# Substitutions in a minibinder designed against an adenylate cyclase

The target was the adenylate cyclase of *Amycolatopsis*.

Target sequence: MTDESRRSRLGQALREVDRRDSLLRTARFVRRLAPGDSEMGDPLSTAGRLPSHRLARALADNPEPSVLRELGLTAVQVWQAFTESRREGETAEITILFTDLVGFSSWALEAGDDDALRLLREVGRVSEPEITRRGGRVVKRLGDGLMAVFADAEAGVEAALEACARVGELEISGHRPSLRAGLHAGTPRRLGRDYLGVDVNVAARVADAAGGGQVLISAPVRDTLDPARFPVRRKRWFRAKGTPRDLEIFVVEPV

Starting minibinder: MENYESEVVSQEQEREILKAFGYDPDEYHVSALFNSETGILYVFVYDKDGKPVNLIVLKLPEQ

Modelled complex:
């Protein structure tokens, strides 16, 4: 499992929130402009849309008006772009794959940067073609792992199984890497070549629950598979509080 | 759009940011969007039905 700073930008932001009151004040200010605010009596609330002139006036009262004004206007634009456009056909179901290497950070600290980079290159060389030749698309690489998407859930599961098998055949300087994978299906919002939404995070958490060489799938993925082709066993209920619902997780048996 | 990328949010990170902004982490979820040009992180807050209810804006320190 990648260590604590796997998603270093968000982890860094959380540490900065604890130490930077100005960011907390900015975040609370933008929160009042969200659609959940009352439309009556609140000078920062608006009926159904956030008019930029109210945001601009509120920002002008800040000691650093140019910076906060730009942040506020951009935040309104971001909110409108990502909450209002969901009325289009951008919500097709996809299967999301995450992979990473078990124990990579600990090994890399002892092995050194040259061996760590060589391992990551070899893992990519053997795992990524298993994704792309089955119609998957690698969305991004995340240190020792990746995120990929598939329209066909069975293709995604096959890619994950083969990628784990191929990575398990590697040996670099006496080390045998172990890839783990998790898949979840949902309707995240498309963002150019990336995806945004809770389902993306769920897929990553499914992968985090996997052991080395193991492919885990959520119930939405399991429900799309031919059980004769993809025997599975229940791993556990994924009862992480803060998810939209309890999520069953299954181990896909290698064939 | 071209300078925006999603940030994967761990369960620990989700709970931490929800608590920091006064949300019950058992009733809410987040997604995160980063602008690499400005260094600004946008955190969408969703209720348990998946409805977006707020946007948190965080400026990351320059690196």
């Amino acid at each position: 499992m990648t260590d604590e700073s796997r998603r270093s930008r968000l982890g860094q932001a959380l540490r900065e929130v604890d130490r930077r009151d100005s960011l907390l004040r900015t975040a609370r200010f933008v929160r009042r402009l969200a659609p959940g605010d009352s439309e009556m009596g609140d000078p920062l609330s608006t009926a159904g849309r956030l008019p930029s002139h109210r945001l601009a006036r509120a920002l002008a009262d800040n000691p650093e008006p140019s910076v906060l004004r730009e942040l506020g206007l951009t935040a309104v634009q971001v909110w409108q772009a990502f909450t209002e456009s969901r009325r289009e056909g951008e919500t097709a179901e996809i299967t999301i794959l995450f992979t990473d290497l078990v124990g990579f950070s600990s090994w890399a600290l002892e092995a050194g940067d040259d061996d760590a980079l060589r391992l990551l290159r070899e893992v990519g060389r053997v795992s990524e073609p298993e994704i792309t030749r089955r119609g998957g698309r690698v969305v991004k690489r995340l240190g020792d792992g990746l995120m990929a998407v598939f329209a066909d859930a069975e293709a995604g599961v096959e890619a994950a199984l083969e990628a784990c098998a191929r990575v398990g055949e590697l040996e670099i300087s006496g080390h045998r890497p172990s890839l783990r994978a998790g898949l979840h299906a949902g309707t995240p919002r498309r963002l150019g070549r990336d995806y945004l939404g809770v389902d993306v995070n769920v897929a990553a958490r499914v992968a985090d629950a996997a052991g080395g060489g193991q492919v885990l799938i959520s119930a939405p993925v399991r429900d799309t598979l031919d059980p004769a082709r993809f025997p599975v066993r229940r791993k556990r209920w994924f009862r992480a509080k803060g998810t939209p619902r309890d999520l069953e997780i299954f181990v896909v048996e290698p064939v | 759009m071209e300078n925006y990328e999603s940030e994967v949010v761990s369960q620990e990170q989700e709970r931490e940011i929800l608590k920091a902004f006064g949300y019950d982490p058992d009733e809410y979820h987040v997604s995160a969007l980063f602008n690499s040009e400005t260094g600004i992180l946008y955190v969408f807050v969703y209720d348990k039905d998946g409805k977006p209810v707020n946007l948190i804006v965080l400026k990351l320190p320059e690196q």

All structures and binding outcomes described here were predicted by computation, and none was measured.

## 1. Y4M, E5G and V57Y

Our model estimated that Y4M and E5G, in the binder's first strand, together with V57Y in its fourth, left binding about the same. M4 exchanged the tyrosine's contacts with target V78 and L191 for one with T74, and G5 gave up a salt bridge to target R9. The larger Y57 rested against target L71, which valine had only grazed. Gains and losses may have balanced as the binder moved, and the starting design was retained.

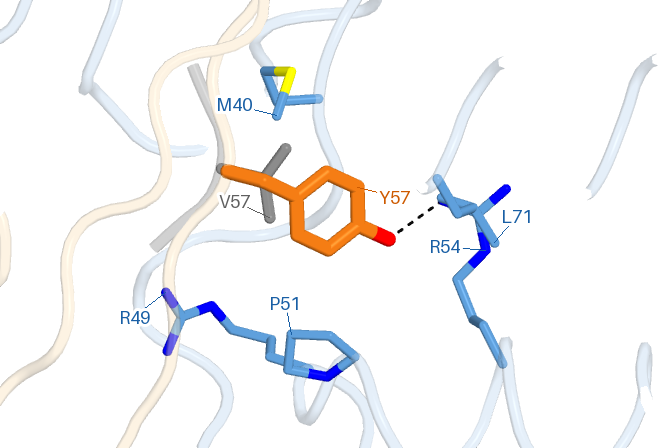
V57Y near target M40, R49, P51, R54 and L71, with the old binder overlaid on the new pose and the old side chain gray, the new one orange and target residues blue. These views use one predicted model apiece and draw its polar contacts as dashes; the discussion ignores those that don't recur across predictions.

## 2. S6D, E14L and L41Y

One would expect the variant with S6D, E14L and L41Y to bind far more weakly than the starting design. In the first strand, S6 had hydrogen-bonded to target K140, D194 and the Y195 backbone. The helix residue E14 had paired with target R205, and L41, in the third strand, had touched target L10. The variant could not be placed reliably. A carboxylate beside D194 and a lost salt bridge were plausible causes, though neither was tested alone.

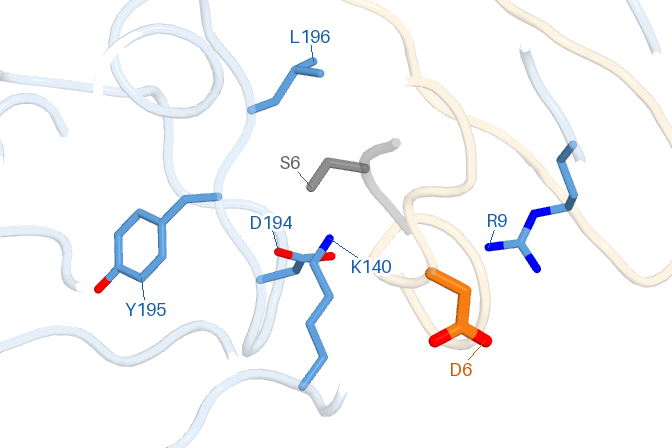
S6D overlaid on the earlier pose, among target R9, K140, D194, Y195 and L196.

## 3. P52R

Following the loop substitution P52R, the complex showed severely impaired predicted binding. Proline had lain against target W79 and T83, whereas arginine yielded no dependable arrangement. Since this was the only change, the site probably suited a compact, rigid ring better than a long, charged side chain.

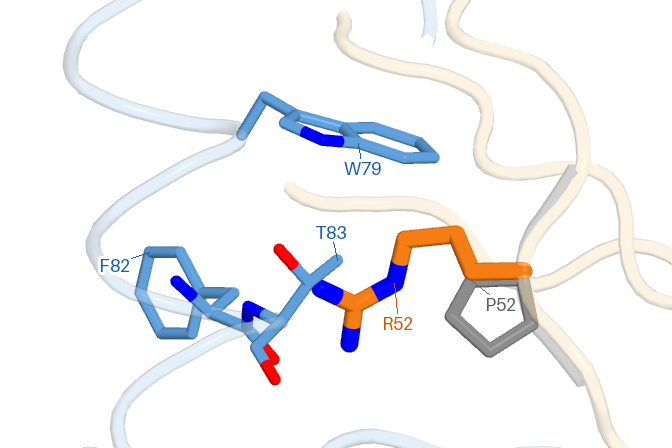
P52R overlaid on the earlier pose, beside target W79, F82 and T83.

## 4. V9M, F44Y and P52I

Our model estimated that V9M, F44Y and P52I greatly diminished binding. The loop residue V9 had sat against target L10 and N201, and F44, in the third strand, among target V78, W79, F82 and L196. A tyrosine hydroxyl may have been costly in that nonpolar patch, but I52 also removed the proline beside target W79. With three changes and no trustworthy pose, the loss could not be apportioned.

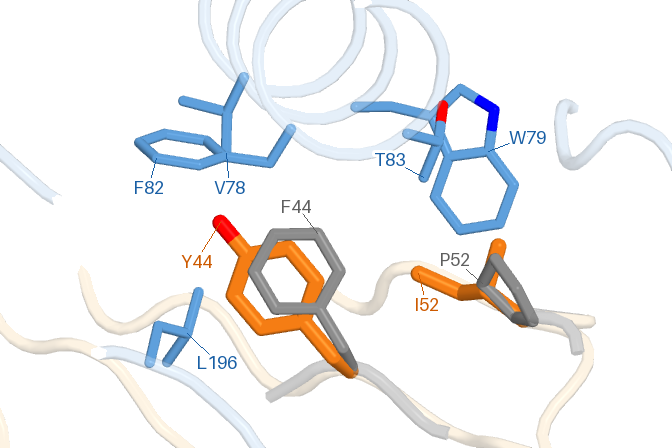
F44Y and P52I overlaid on the earlier pose, with target V78, W79, F82, T83 and L196.

## 5. P25L, V30R and L55M

One would expect the P25L, V30R and L55M variant to bind much more weakly than the starting design. The loop residue P25 had only brushed target G242, while L55, in the fourth strand, had met target A75 and W79. In the second strand, V30 had hydrogen-bonded to target N201 through its backbone. Arginine could in principle keep that bond, although its bulk and charge might have disturbed the strand. No reliable complex emerged to test this idea.

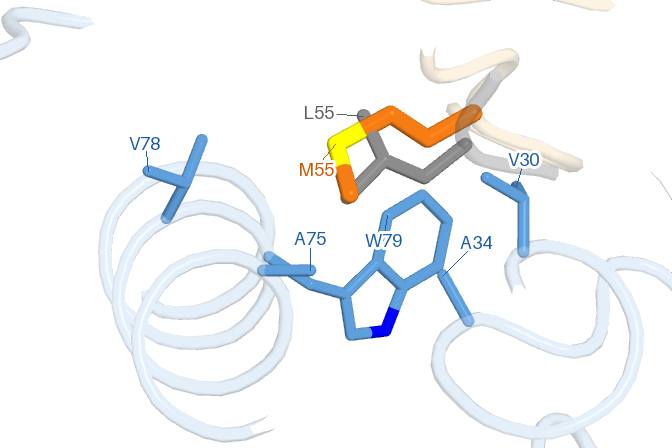
L55M with target V30, A34, A75, V78 and W79.

## 6. I17K, I40M and I56P

Following I17K, I40M and I56P, modelled binding fell sharply. The helix residue I17 had contacted target L14, and I40, in the third strand, target L71. I56 had no consistent partner, and the variant's placement was uncertain. Lysine brought charge to a hydrophobic contact, while proline removed a backbone hydrogen-bond donor from the fourth strand, so either the interface or the fold might have suffered.

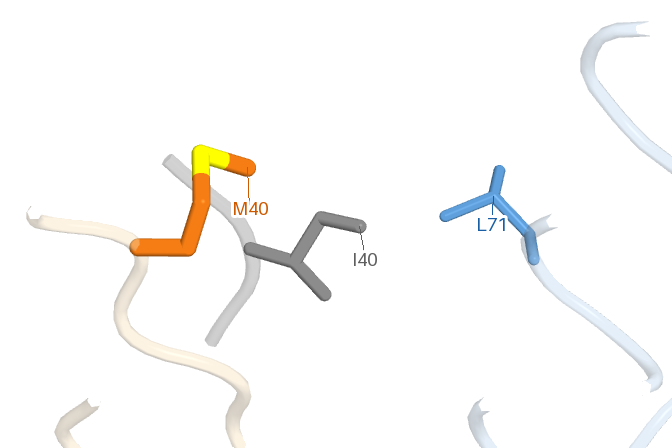
I40M overlaid on the earlier pose, next to target L71.

## 7. V9W

Our model estimated that V9W, in the loop before the binder's helix, greatly weakened binding. Valine had fitted against target L10 and N201 while its backbone hydrogen-bonded to N201 and R205. Tryptophan kept only the bond to R205. The binder moved, separating Y4 from target V78 and L191 and E5 from target R9, and new contacts with target F82 evidently did not compensate. The indole was probably too large for the site.

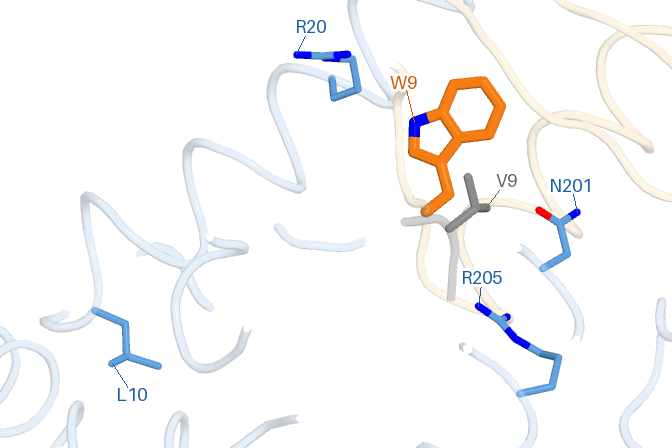
V9W among target L10, R20, N201 and R205.

## 8. G50R

One would expect the G50R variant, compared with the starting design, to bind more tightly. The loop glycine had made no lasting contact, whereas arginine lay along target V198 and formed a salt bridge with D199. Its length and positive charge apparently suited this pair of nonpolar and acidic neighbours, outweighing contacts lost with target R9 and L191 as the binder resettled. This variant became the best design so far.

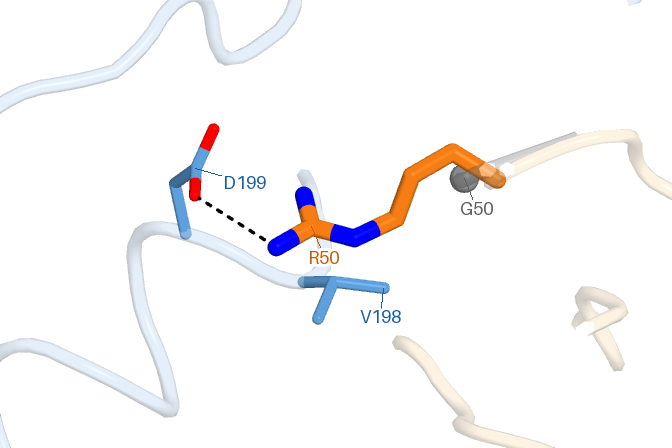
G50R beside target V198 and D199.

## 9. D26T, V30Y and R50Y

Following D26T, V30Y and R50Y, predicted binding was far poorer than in the best design so far. Tyrosine at loop position 50 could not preserve the salt bridge to target D199, a likely contributor. However, V30Y also enlarged a strand residue whose backbone had bonded to target N201, and D26T altered a loop near target G242. The variant had no credible pose from which to separate these effects.

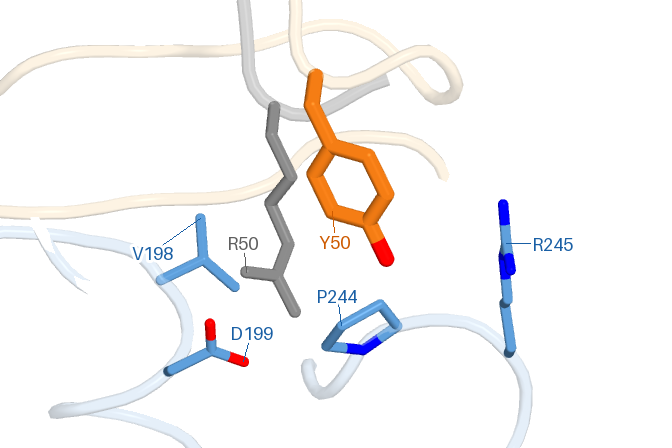
R50Y with target V198, D199, P244 and R245.

## 10. F21E, S31E and P52W

Our model estimated that F21E, S31E and P52W reduced binding drastically. The helix residue F21 had only marginal target contact in the best design so far, but S31, in the second strand, lay against target L196 and G197, and P52 against target W79. No convincing complex was obtained. Glutamate may have been too large and charged for position 31, and another setback on replacing P52 was consistent with step 3.

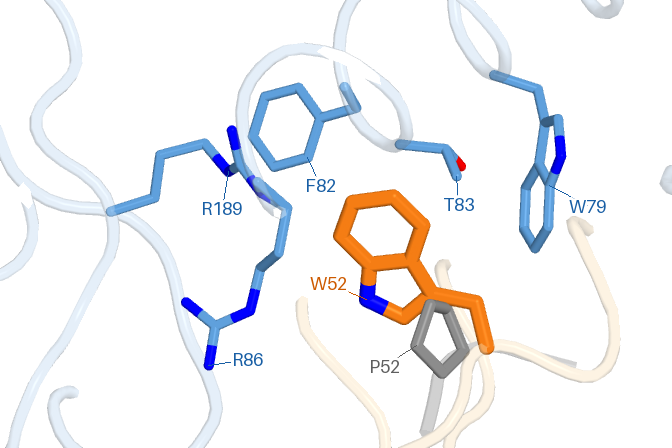
P52W overlaid on the earlier pose, near target W79, F82, T83, R86 and R189.

## 11. E14Q, D26H and L55M

One would expect the E14Q, D26H and L55M variant to bind far less tightly than the best design so far. Neutral Q14 lost the helix's salt bridge to target R205 and scarcely reached N201, while H26 only skimmed the target loop around G242. In the altered pose, M55 still met target A75 and W79 but lacked the leucine's backbone hydrogen bonds to T26 and R28. As in step 2, removal of the E14 charge was a plausible but unisolated cause.

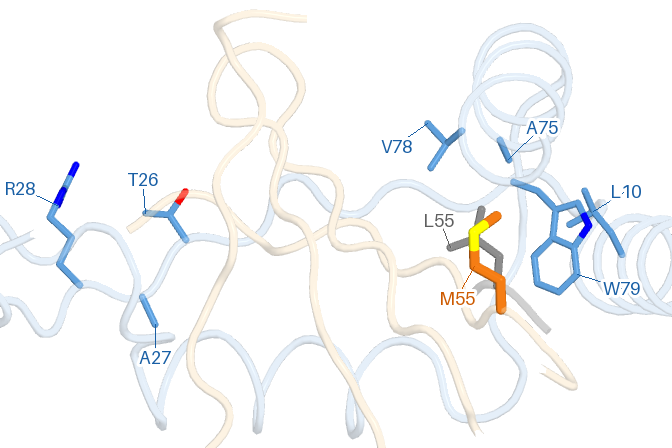
L55M with target T26, A27, R28, A75, V78 and W79.

## 12. Q11L

Following Q11L in the binder's helix, the complex showed essentially unchanged predicted binding. Glutamine had contacted target R205 and G242 and hydrogen-bonded to T243 and the K241 backbone. Leucine, in a changed pose, retained only the R205 contact, suggesting that those exposed hydrogen bonds offered little net benefit. The substitution was not carried forward.

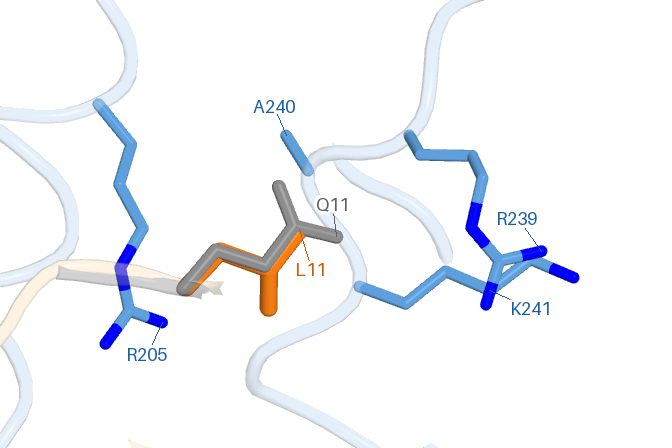
Q11L near target R205, R239, A240 and K241, with the old binder overlaid on the new pose.

## 13. Q11I

Our model estimated that Q11I made little difference to binding. The binder again moved, and isoleucine leaned on target R205 and K241 without the glutamine's hydrogen bonds. Nonpolar contact with these long residues may have been an adequate replacement, much as with leucine. Q11 was retained.

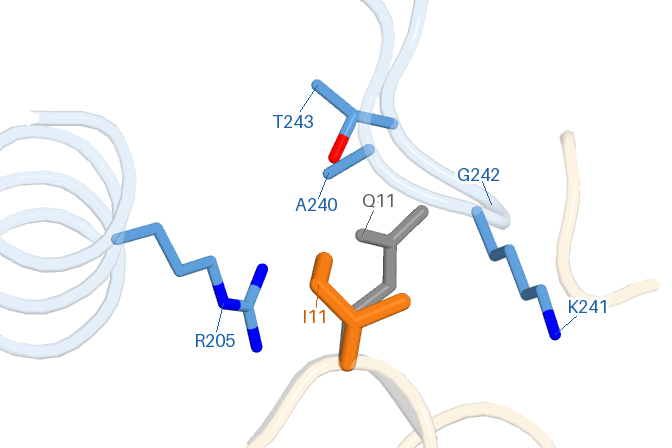
Q11I near target R205, A240, K241, G242 and T243, with the old binder overlaid on the new pose.

## 14. R15E, S31A and N54G

One would expect the R15E, S31A and N54G variant to bind more tightly than the best design so far. A31 kept the second strand's contacts with target L196 and G197, where a methyl group may have suited the nonpolar surface better than a hydroxyl. R15E removed a helix charge near target K241, possibly easing repulsion, although glutamate found no steady partner. Position 54, in the fourth strand, remained peripheral. As the binder adjusted, Q11, F21 and L33 gained contacts with target K241, A27 and L196, respectively. No single substitution could be credited, and all three were carried forward alongside G50R.

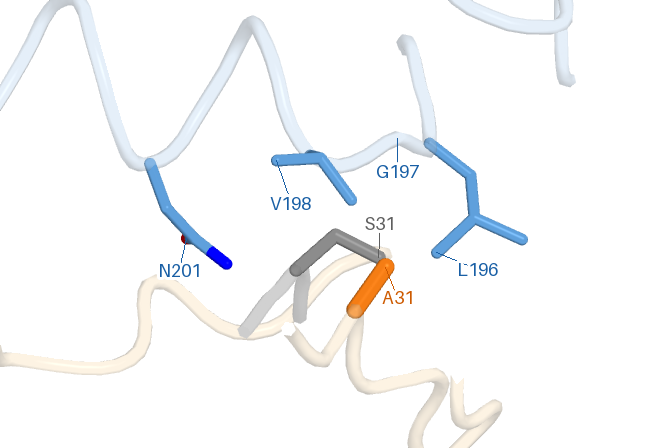
S31A with target L196, G197, V198 and N201.

## 15. Y4F, E7Q and V53I

Following Y4F, E7Q and V53I, computed binding stayed near that of the best design so far. In the first strand, F4 kept contact with target V78 and exchanged L191 for F82. The loop residue Q7 lost a salt bridge to target R9 and met G48, while I53, in the fourth strand, only grazed target W79. In the rearranged complex, new backbone hydrogen bonds from binder V8 to target G48 and L50 may have offset contacts lost by the binder's helix. None of the substitutions was kept.

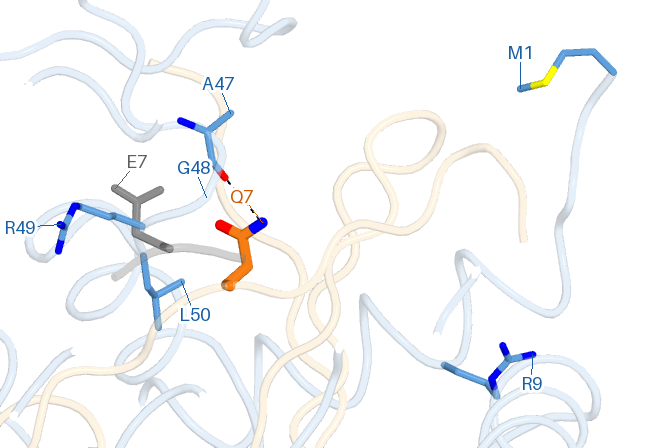
E7Q with target M1, R9, A47, G48, R49 and L50.

## 16. Q11L, F21Y and K51R

Our model estimated that Q11L, F21Y and K51R did not appreciably change binding. L11 contacted target R205, K241 and G242 without the glutamine's hydrogen bond, echoing step 12. Further along the helix, Y21 loosened the phenylalanine's hold on target V17 and A27, and loop position 51 still had no stable partner. Binder I40 reached target L71 in the new pose, perhaps compensating. These substitutions were not adopted.

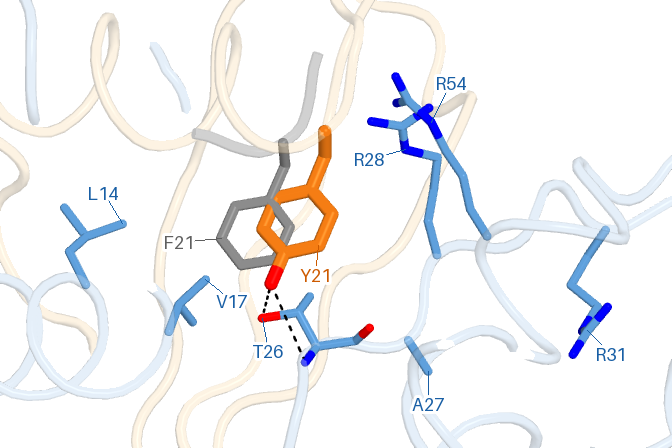
F21Y near target L14, V17, T26, A27 and R28.

## The final design and the target's preferences

The best design overall came from step 14 and carried R15E, S31A, G50R and N54G. It was predicted to bind far better than the starting design, with a confidently modelled interface.

Final sequence: MENYESEVVSQEQEEEILKAFGYDPDEYHVAALFNSETGILYVFVYDKDRKPVGLIVLKLPEQ

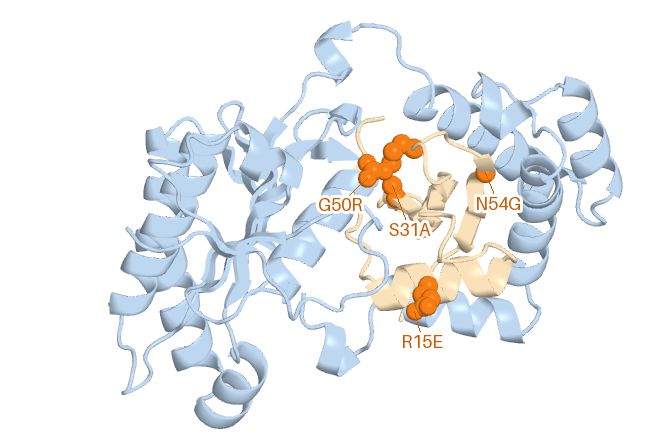
The whole final complex, with the target pale blue, the binder pale orange and the substitutions R15E, S31A, G50R and N54G as orange spheres.

The predictions favored a binder whose hydrophobic strand residues, L33, Y42, F44 and L55, covered target A75, V78, W79, F82, L191 and L196, while I17 and F21 in its helix met target L10, L14, V17 and A27. Polar contacts surrounded this surface: binder S6 bonded to target K140 and D194, the V9 and V30 backbones to target N201, and acidic E14 to target R205. The only improvement traced to a single substitution came from a long, basic side chain at position 50 that reached target V198 and D199. A small alanine at 31 was favored in combination with E15 and G54, and position 11 accepted glutamine, leucine or isoleucine.

The predictions argued most directly against tryptophan in place of the compact V9 and arginine in place of P52. With less certainty, because the substitutions came in groups, they also disfavored neutralizing E14 or R50, enlarging V30, adding a hydroxyl to F44, placing charge at positions 6, 17 or 31, and introducing proline into the fourth strand.